The starting design was an antibody Fv placed against a transcriptional regulatory protein from a two-component system of Bacteroidota.

Target: MQRKATDTVADSKQFEFKIGRFDLNSKLRFLKLDGGEPSKLSPKENELLRLLALHENDLMPRELALTKIWRDDNYFTSRSMDVYIAKLRKYLKPDPNVEILNIHGEGFRLVINNK

Starting design: VH: QVQLVQSGAEVKKPGASVKVSCKASGYTFSYYNYSWVRQAPGQGLEWMGVITQNGETVYAQKLQGRVTMTTDTSTSTAYMELRSLRSDDTAVYYCARLDESWMDVWGQGTTVTVSS VL: DIQMTQSPSSLSASVGDRVTITCRASEDVSIMVSWYQQKPGKAPKLLIYAADILQTGVPSRFSGSGSGTDFTLTISSLQPEDFATYYCQQDRSYPTFGQGTKLEIK

In silico complex, binder last:
């Protein structure tokens, strides 16, 4: 069944997220760990993490992210997204309950295992 | 087990073409991109290009116009064809699977010798 | 194209030594650097990606560091099976490899 919720999710007005031990303020591009000093995310890091968080525990389609954030879906923009995914994984590493999973052929899933 | 098995060694004359195959096993072929990398004798690694799961190709600029990369999902095989061969095309040719953007699984290599 | 310059081109070391290989990019490549090990007659093997993440199955004596233009591969205690040629690679744009560093037994 083809899901259309990604268009609705992408149009969300939610800008603040709890991601395990992290707090994301995506209007200010701040990522905090354990209430500490914020780190400032680049614009694409911020938009990508926000989109992952909006799809928490569900598929964020690669095509959606590329079209929404990169405004183009091709090999180079796909490689660029992989760079930002790698950077986000590095930033989130301090909380082992937070993972960005590659759903091969489809996209990524932000998983929060806070149990 | 995840693996890539390439076709056997080739000896070609200048001006000919060569087509190397790269057969995948142990995973879902169509979920990945495939890159080709070559290594001339005693030299380092040179990226040749990529074919994506959607069939899009991007080639190294120096090879544009001489290389064609294809896949056949029904046989789980990637192909690289290099035309108008020259002696400096003598190399070992590797295929590699890309997990996201990193070449995590490599074929054993195919030696192509171009000599007059 | 982004050029990757490795240093040194070759080195000799003994089992147990700490070995450091560096790689410099001609422009900012963020953390998009991988390290490969290649033994004679074999395909390259991915060791490290995204500058400092060990590939599955790679011994913990291998580590990577760096961002931007300067990157380092370190082997903390050299083992006999580590004698090989090592390559860095950037994948921020069209992939390019360093020229290689041949690590030989002393």
């Amino acid at each position: 069944m083809q899901r259309k919720a990604t268009d609705t999710v992408a149009d969300s007005k939610q800008f603040e997220f709890k991601i395990g031990r992290f707090d994301l303020n995506s209007k200010l591009r701040f990522l905090k760990l354990d209430g500490g000093e914020p780190s400032k995310l680049s614009p694409k890091e911020n938009e990508l993490l926000r989109l992952l968080a909006l799809h928490e525990n569900d598929l964020m389609p690669r095509e959606l992210a590329l079209t929404k954030i990169w405004r183009d879906d091709n090999y180079f923009t796909s490689r660029s997204m992989d760079v930002y995914i790698a950077k986000l994984r590095k930033y989130l590493k301090p909380d082992p309950n937070v993972e960005i999973l590659n759903i091969h052929g489809e996209g990524f899933r932000l998983v929060i295992n806070n149990k | 087990q995840v693996q890539l098995v390439q076709s056997g060694a080739e000896v070609k004359k200048p001006g000919a073409s060569v087509k190397v195959s790269c057969k995948a096993s142990g995973y879902t072929f169509s979920y990945y991109n495939y890159s080709w990398v070559r290594q001339a004798p005693g030299q380092g690694l040179e990226w040749m290009g990529v074919i994506t799961q959607n069939g899009e190709t991007v080639y190294a600029q120096k090879l544009q116009g001489r290389v064609t990369m294809t896949t056949d999902t029904s046989t789980s095989t990637a192909y690289m064809e290099l035309r108008s061969l020259r002696s400096d095309d003598t190399a070992v040719y590797y295929c590699a699977r890309l997990d996201e953007s990193w070449m995590d699984v490599w074929g054993q290599g195919t030696t192509v010798t171009v000599s007059s | 194209d982004i050029q990757m310059t490795q240093s040194p081109s070759s080195l000799s070391a003994s089992v147990g030594d700490r070995v450091t290989i560096t790689c410099r990019a001609s422009e900012d490549v963020s953390i998009m650097v991988s390290w490969y090990q290649q033994k004679p007659g074999k395909a390259p093997k991915l060791l490290i990606y995204a500058a400092d993440i060990l590939q599955t199955g790679v011994p913990s004596r291998f580590s990577g560091s760096g961002s931007g233009t300067d990157f380092t591969l370190t082997i903390s205690s050299l083992q006999p099976e580590d004698f090989a040629t090592y390559y860095c690679q950037q994948d921020r744009s069209y992939p390019t490899f360093g020229q290689g560093t041949k690590l030989e037994i002393k």

Residues are numbered sequentially along each chain, not by an antibody scheme. Binder residues are marked heavy or light, and all others belong to the target. Every structure and outcome here is a computed prediction, untested by experiment.

The Fv sat on a largely helical surface running from Y75 to K90. Heavy CDR-H2 covered Y75, and CDR-H1 reached the loop at H104 and G105. In CDR-H3, heavy E100 formed a salt bridge with R89 and heavy S101 hydrogen-bonded to D82. The light chain followed the helical face from F76 and R79, past V83, to K90.

## Variant 1: light M32Q

Light M32, in CDR-L1, rested against V83. With glutamine there, predicted binding was stronger, and this became the working design. Light Q32 touched S80 as well as V83, while heavy W102 gained contact with D82. An amide of similar length may suit a spot where a hydroxyl adjoins a hydrophobic side chain.

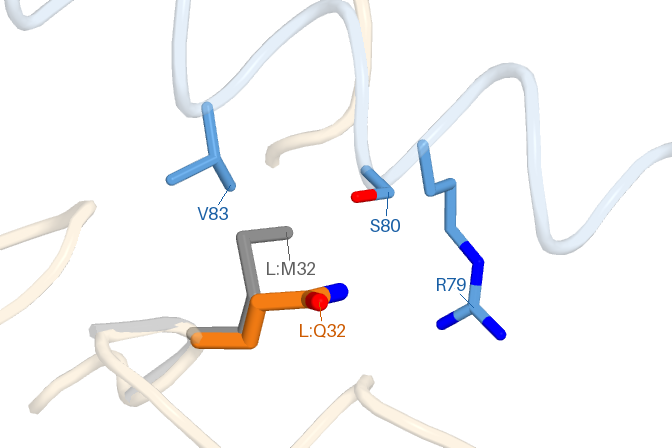
Light M32Q near target R79, S80 and V83, with the old binder overlaid on the new pose (old side chain gray, new orange, target blue). Each close-up shows one of several predicted models, with close polar atoms joined by dashes; some don't hold up in repeat predictions, and the text doesn't count them.

## Variant 2: light Q32M/S93G

Light Q32 lay against S80 and V83, and the backbone of light S93 in CDR-L3 hydrogen-bonded to R79. The variant scored about level with the working design and was not kept. The methionine touched R79, S80 and V83, whereas the glycine only grazed F76. A gain and a loss may have cancelled.

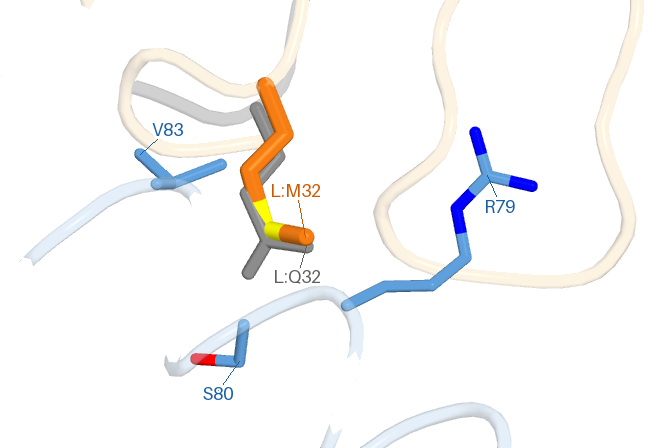
Light Q32M beside target R79, S80 and V83.

## Variant 3: light D91N

Light D91, in CDR-L3, lay against R79 and hydrogen-bonded to it through the backbone. Predicted binding became far weaker. The pose shifted, leaving the asparagine only brushing N74 and F76. Heavy S101 stopped packing on D82, and heavy W102 lost D82 and V83. The amide may have given up attraction to R79 without offering anything in exchange.

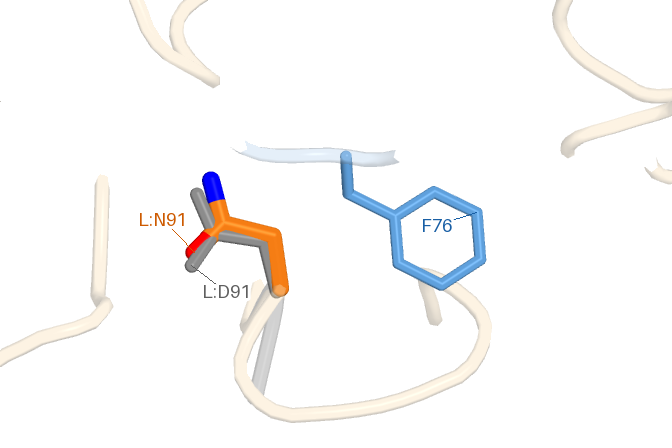
Light D91N near target F76, with the old binder overlaid on the new pose.

## Variant 4: heavy Y32T, light I53Y

Heavy Y32 touched H104, and light I53 in CDR-L2 lay over A86 and K87. Together the mutations scored below the working design. The threonine made no stable contact, the new tyrosine hydrogen-bonded to the K90 backbone, and heavy W102 lost V83. That bond probably did not repay the lost packing, though neither mutation was tested alone.

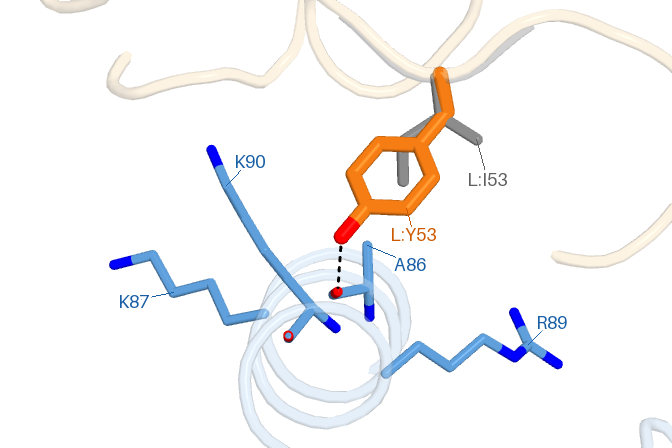
Light I53Y near target A86, K87, R89 and K90, with the old binder overlaid on the new pose.

## Variant 5: light Y49R

Light Y49, a framework residue, leaned on A86. Arginine left predicted binding essentially unchanged and was not adopted. It hardly reached A86, suggesting that the tyrosine's contact contributed little.

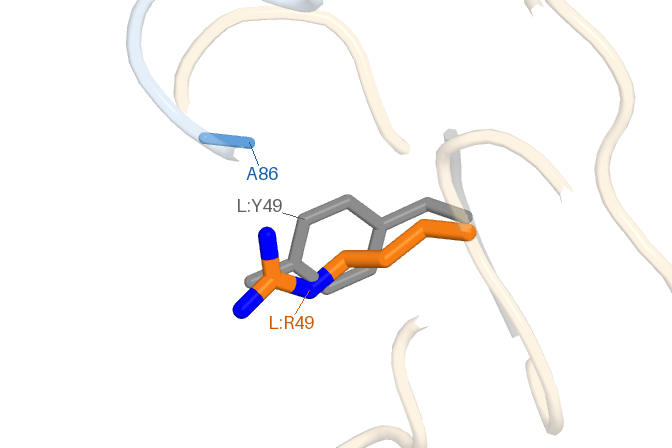
Light Y49R beside target A86.

## Variant 6: heavy Y31F

Heavy Y31, in CDR-H1, rested on H104. The variant scored about the same as the working design, which retained the tyrosine. Phenylalanine made the same contact, so the hydroxyl appeared dispensable.

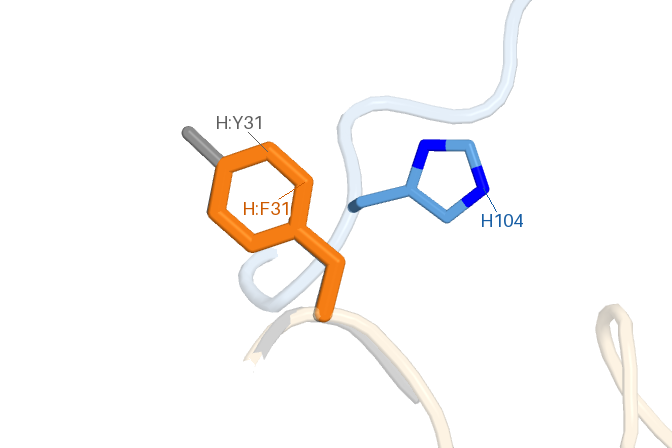
Heavy Y31F beside target H104.

## Variant 7: light D52Y

Light D52, in CDR-L2, formed salt bridges with K87 and K90. Predicted binding was weaker with tyrosine, which merely lay against K90. Heavy W102 also lost V83. The heavy chain gained contacts at G105 and Y75, but these apparently could not replace a carboxylate paired with two lysines.

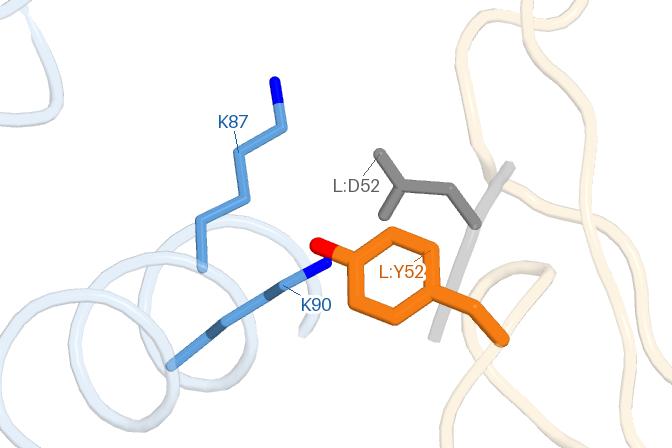
Light D52Y beside target K87 and K90.

## Variant 8: light A50E

Light A50, also in CDR-L2, hydrogen-bonded through its backbone to K87. The variant fell far below the working design. No reliable pose emerged, so there were no contacts to explain the result. A glutamate may simply be too large where the loop runs close to the helix, despite the nearby positive charge.

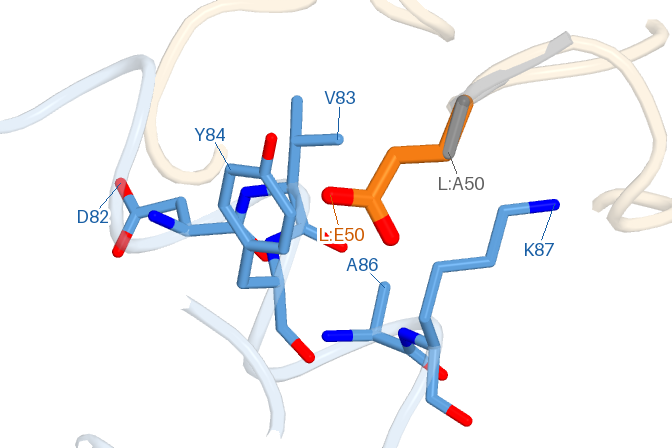
Light A50E overlaid on the earlier design's pose, near target D82, V83, Y84, A86 and K87.

## Variant 9: heavy N54K, light D91F

Heavy N54, in CDR-H2, had no consistent target contact, while light D91 still engaged R79. This pair scored above the working design and replaced it. The lysine lay against G105 and hydrogen-bonded to its backbone, and the phenylalanine packed against V83. Heavy S101 gained a hydrogen bond to R79, and heavy V58 lost F76.

Light 91 therefore did not have to be acidic. Unlike asparagine, the ring offered hydrophobic packing in exchange for the charge, although the credit could not be divided between the two mutations.

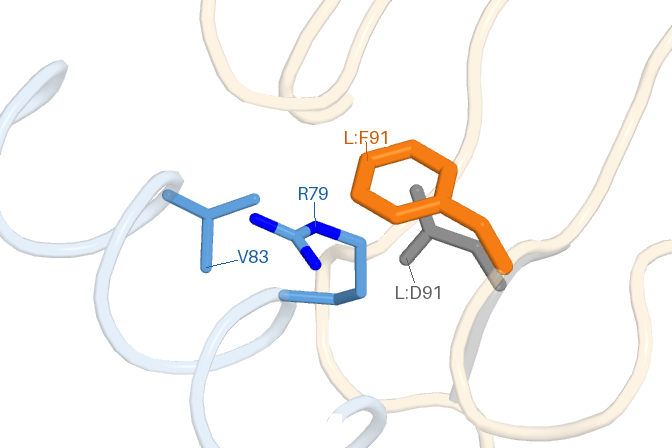
Light D91F beside target R79 and V83.

## Variant 10: light P95D

Light P95, in CDR-L3, made no lasting contact with the target. Aspartate weakened predicted binding. It formed a salt bridge with R79, and the heavy chain picked up H104 and F76 contacts, but heavy S101 lost its bond to R79 and light Q32 lost S80. The aspartate may have competed for the arginine, or removing proline may have loosened the loop.

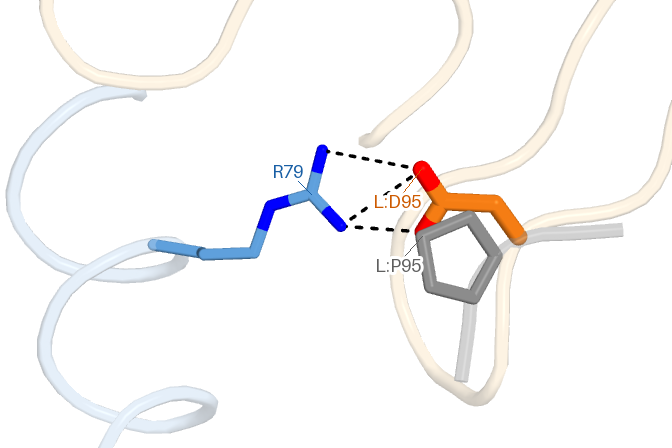
Light P95D beside target R79.

## Variant 11: heavy E100D/W102I

In CDR-H3, heavy E100 paired with R89, hydrogen-bonded to target N102, and touched F108 and the similarly charged D82. Heavy W102 covered D82, V83 and A86. The variant scored far below the working design. The aspartate kept the R89 and N102 bonds and added a salt bridge with R62, but lost F108. The isoleucine had no stable contact. Losing the broad tryptophan ring was a plausible cause, though the shorter acid may have contributed.

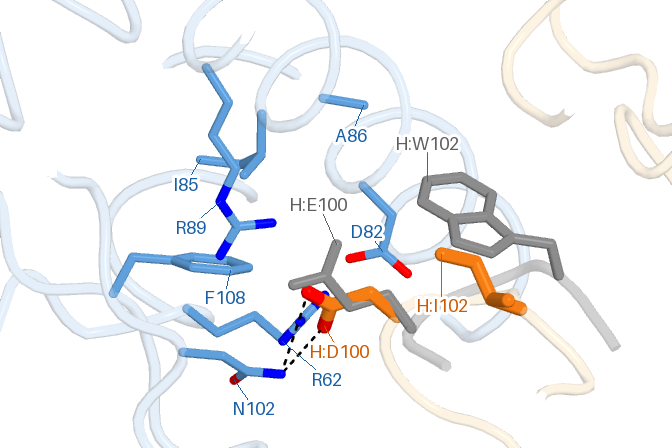
Heavy E100D/W102I among target R62, D82, I85, A86, R89, N102 and F108.

## Variant 12: heavy Q53I, light Q32M

Heavy Q53, in CDR-H2, hydrogen-bonded to the G105 backbone, and light Q32 touched S80 and V83. Predicted binding came out weaker. The isoleucine touched G105 without bonding, and the methionine kept only V83. Heavy S101 lost its R79 bond and light A50 lost V83, while new contacts appeared at F76 and R79. Both mutations removed an amide from a polar contact, so either could have been responsible.

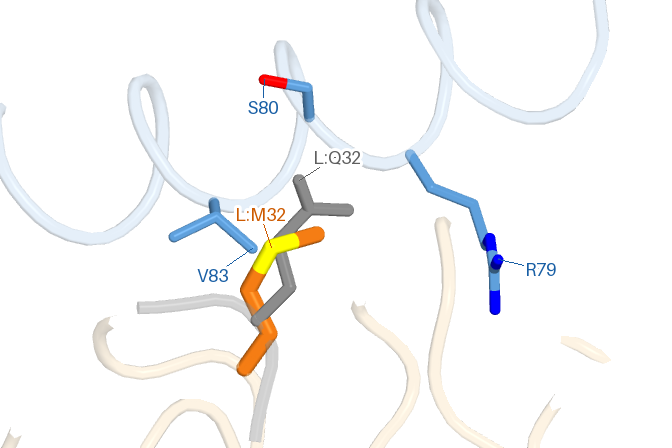
Light Q32M near target R79, S80 and V83.

## Variant 13: light I31Q

Light I31, in CDR-L1, lay against V83 and K87. Glutamine gave stronger predicted binding and was carried into the working design. It touched only K87, and light A50 regained its backbone hydrogen bond to that lysine. A polar, flexible neighbor may have let K87 settle more favorably.

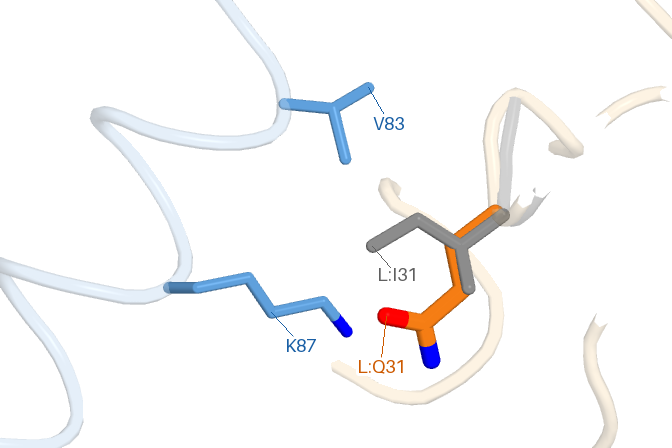
Light I31Q beside target V83 and K87.

## Variant 14: heavy Y32D/W102V

Heavy Y32 now only skimmed H104, while heavy W102 lay on D82 and A86. The result ranked far below the working design. The aspartate also skimmed H104, the valine made no stable contact, and heavy L98 picked up Y75. As with isoleucine, a smaller side chain at heavy 102 seemed unable to reach the helix, although this mutation was again not isolated.

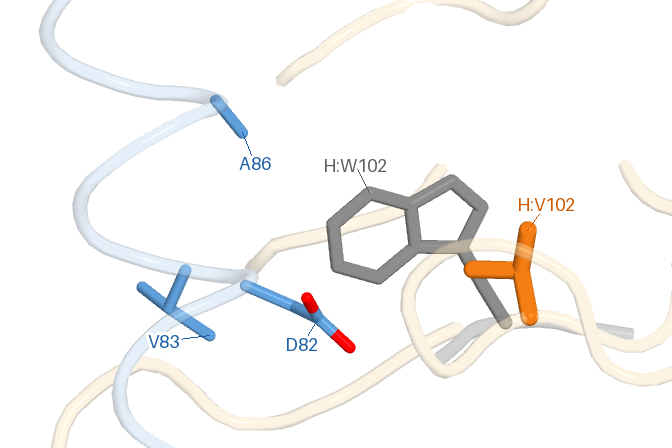
Heavy W102V near target D82, V83 and A86.

## Variant 15: heavy E100K, light R92W

Heavy E100 held its salt bridge with R89 and its contacts with D82, N102 and F108. Light R92, in CDR-L3, just brushed F76. Predicted binding was much weaker. The lysine still bonded to N102 and touched D82 and F108, but placed a positive charge beside R89. Since the tryptophan made as little contact as the arginine had, the charge reversal was the likelier cause.

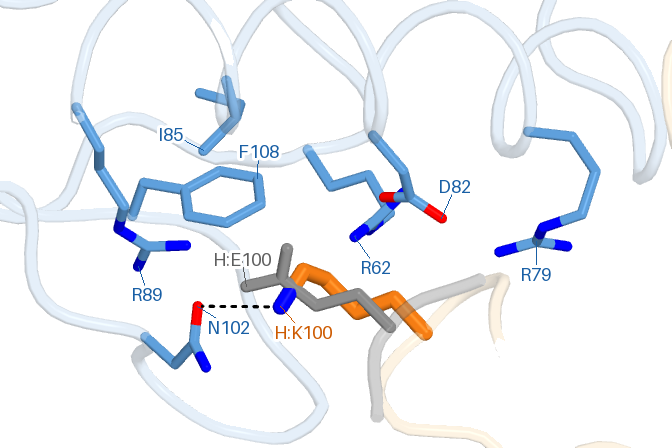
Heavy E100K among target R62, R79, D82, I85, R89, N102 and F108.

## Variant 16: heavy Y31F/S101H

Heavy Y31 rested on H104, and heavy S101 hydrogen-bonded to both R79 and D82. The variant scored far below the working design and yielded no dependable pose. Heavy Y31F alone had been neutral in an earlier background, which pointed to the histidine. Its ring may not have fitted the space occupied by serine.

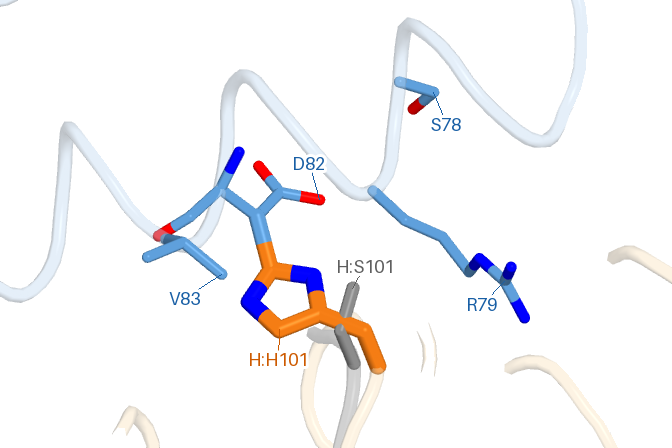
Heavy S101H near target S78, R79, D82 and V83.

## The final design

Variant 13 was the best overall, carrying heavy N54K and light I31Q/M32Q/D91F. It scored far above the starting design, and its interface was predicted with confidence. Heavy K54 was no longer among its contacts, leaving that mutation's contribution uncertain.

Final design: VH: QVQLVQSGAEVKKPGASVKVSCKASGYTFSYYNYSWVRQAPGQGLEWMGVITQKGETVYAQKLQGRVTMTTDTSTSTAYMELRSLRSDDTAVYYCARLDESWMDVWGQGTTVTVSS VL: DIQMTQSPSSLSASVGDRVTITCRASEDVSQQVSWYQQKPGKAPKLLIYAADILQTGVPSRFSGSGSGTDFTLTISSLQPEDFATYYCQQFRSYPTFGQGTKLEIK

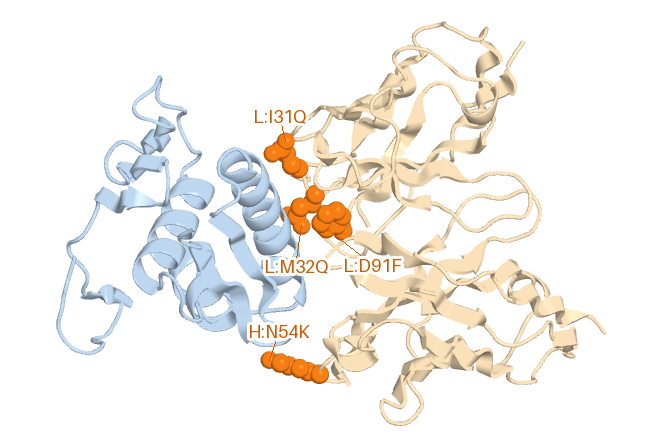
The final complex, with the target pale blue, the binder pale orange and side chains that differ from the start as orange spheres.

## What the target wants

The predictions favored a binder anchored on the helical face from R79 to K90. In CDR-H3, that meant glutamate at heavy 100 facing R89, a small hydrogen-bonding residue at heavy 101 for R79 and D82, and tryptophan at heavy 102 over D82 and A86. All three preferences were inferred from paired mutations.

On the light chain, the predictions favored glutamines at 31 and 32 beside K87 and S80, a small residue at 50, and an acid at 52 for K87 and K90. Phenylalanine at light 91, against V83, was part of an improved pair. At the edges, the best design kept an aromatic ring at heavy 31 on H104, an amide at heavy 53 for the G105 backbone, and packing against Y75 and F76.

The modelled results argued against a positive charge facing R89, more bulk at light 50 or heavy 101, a smaller residue at heavy 102, and asparagine at light 91. They also cautioned against adding a salt bridge at the expense of existing contacts, as with aspartate at light 95.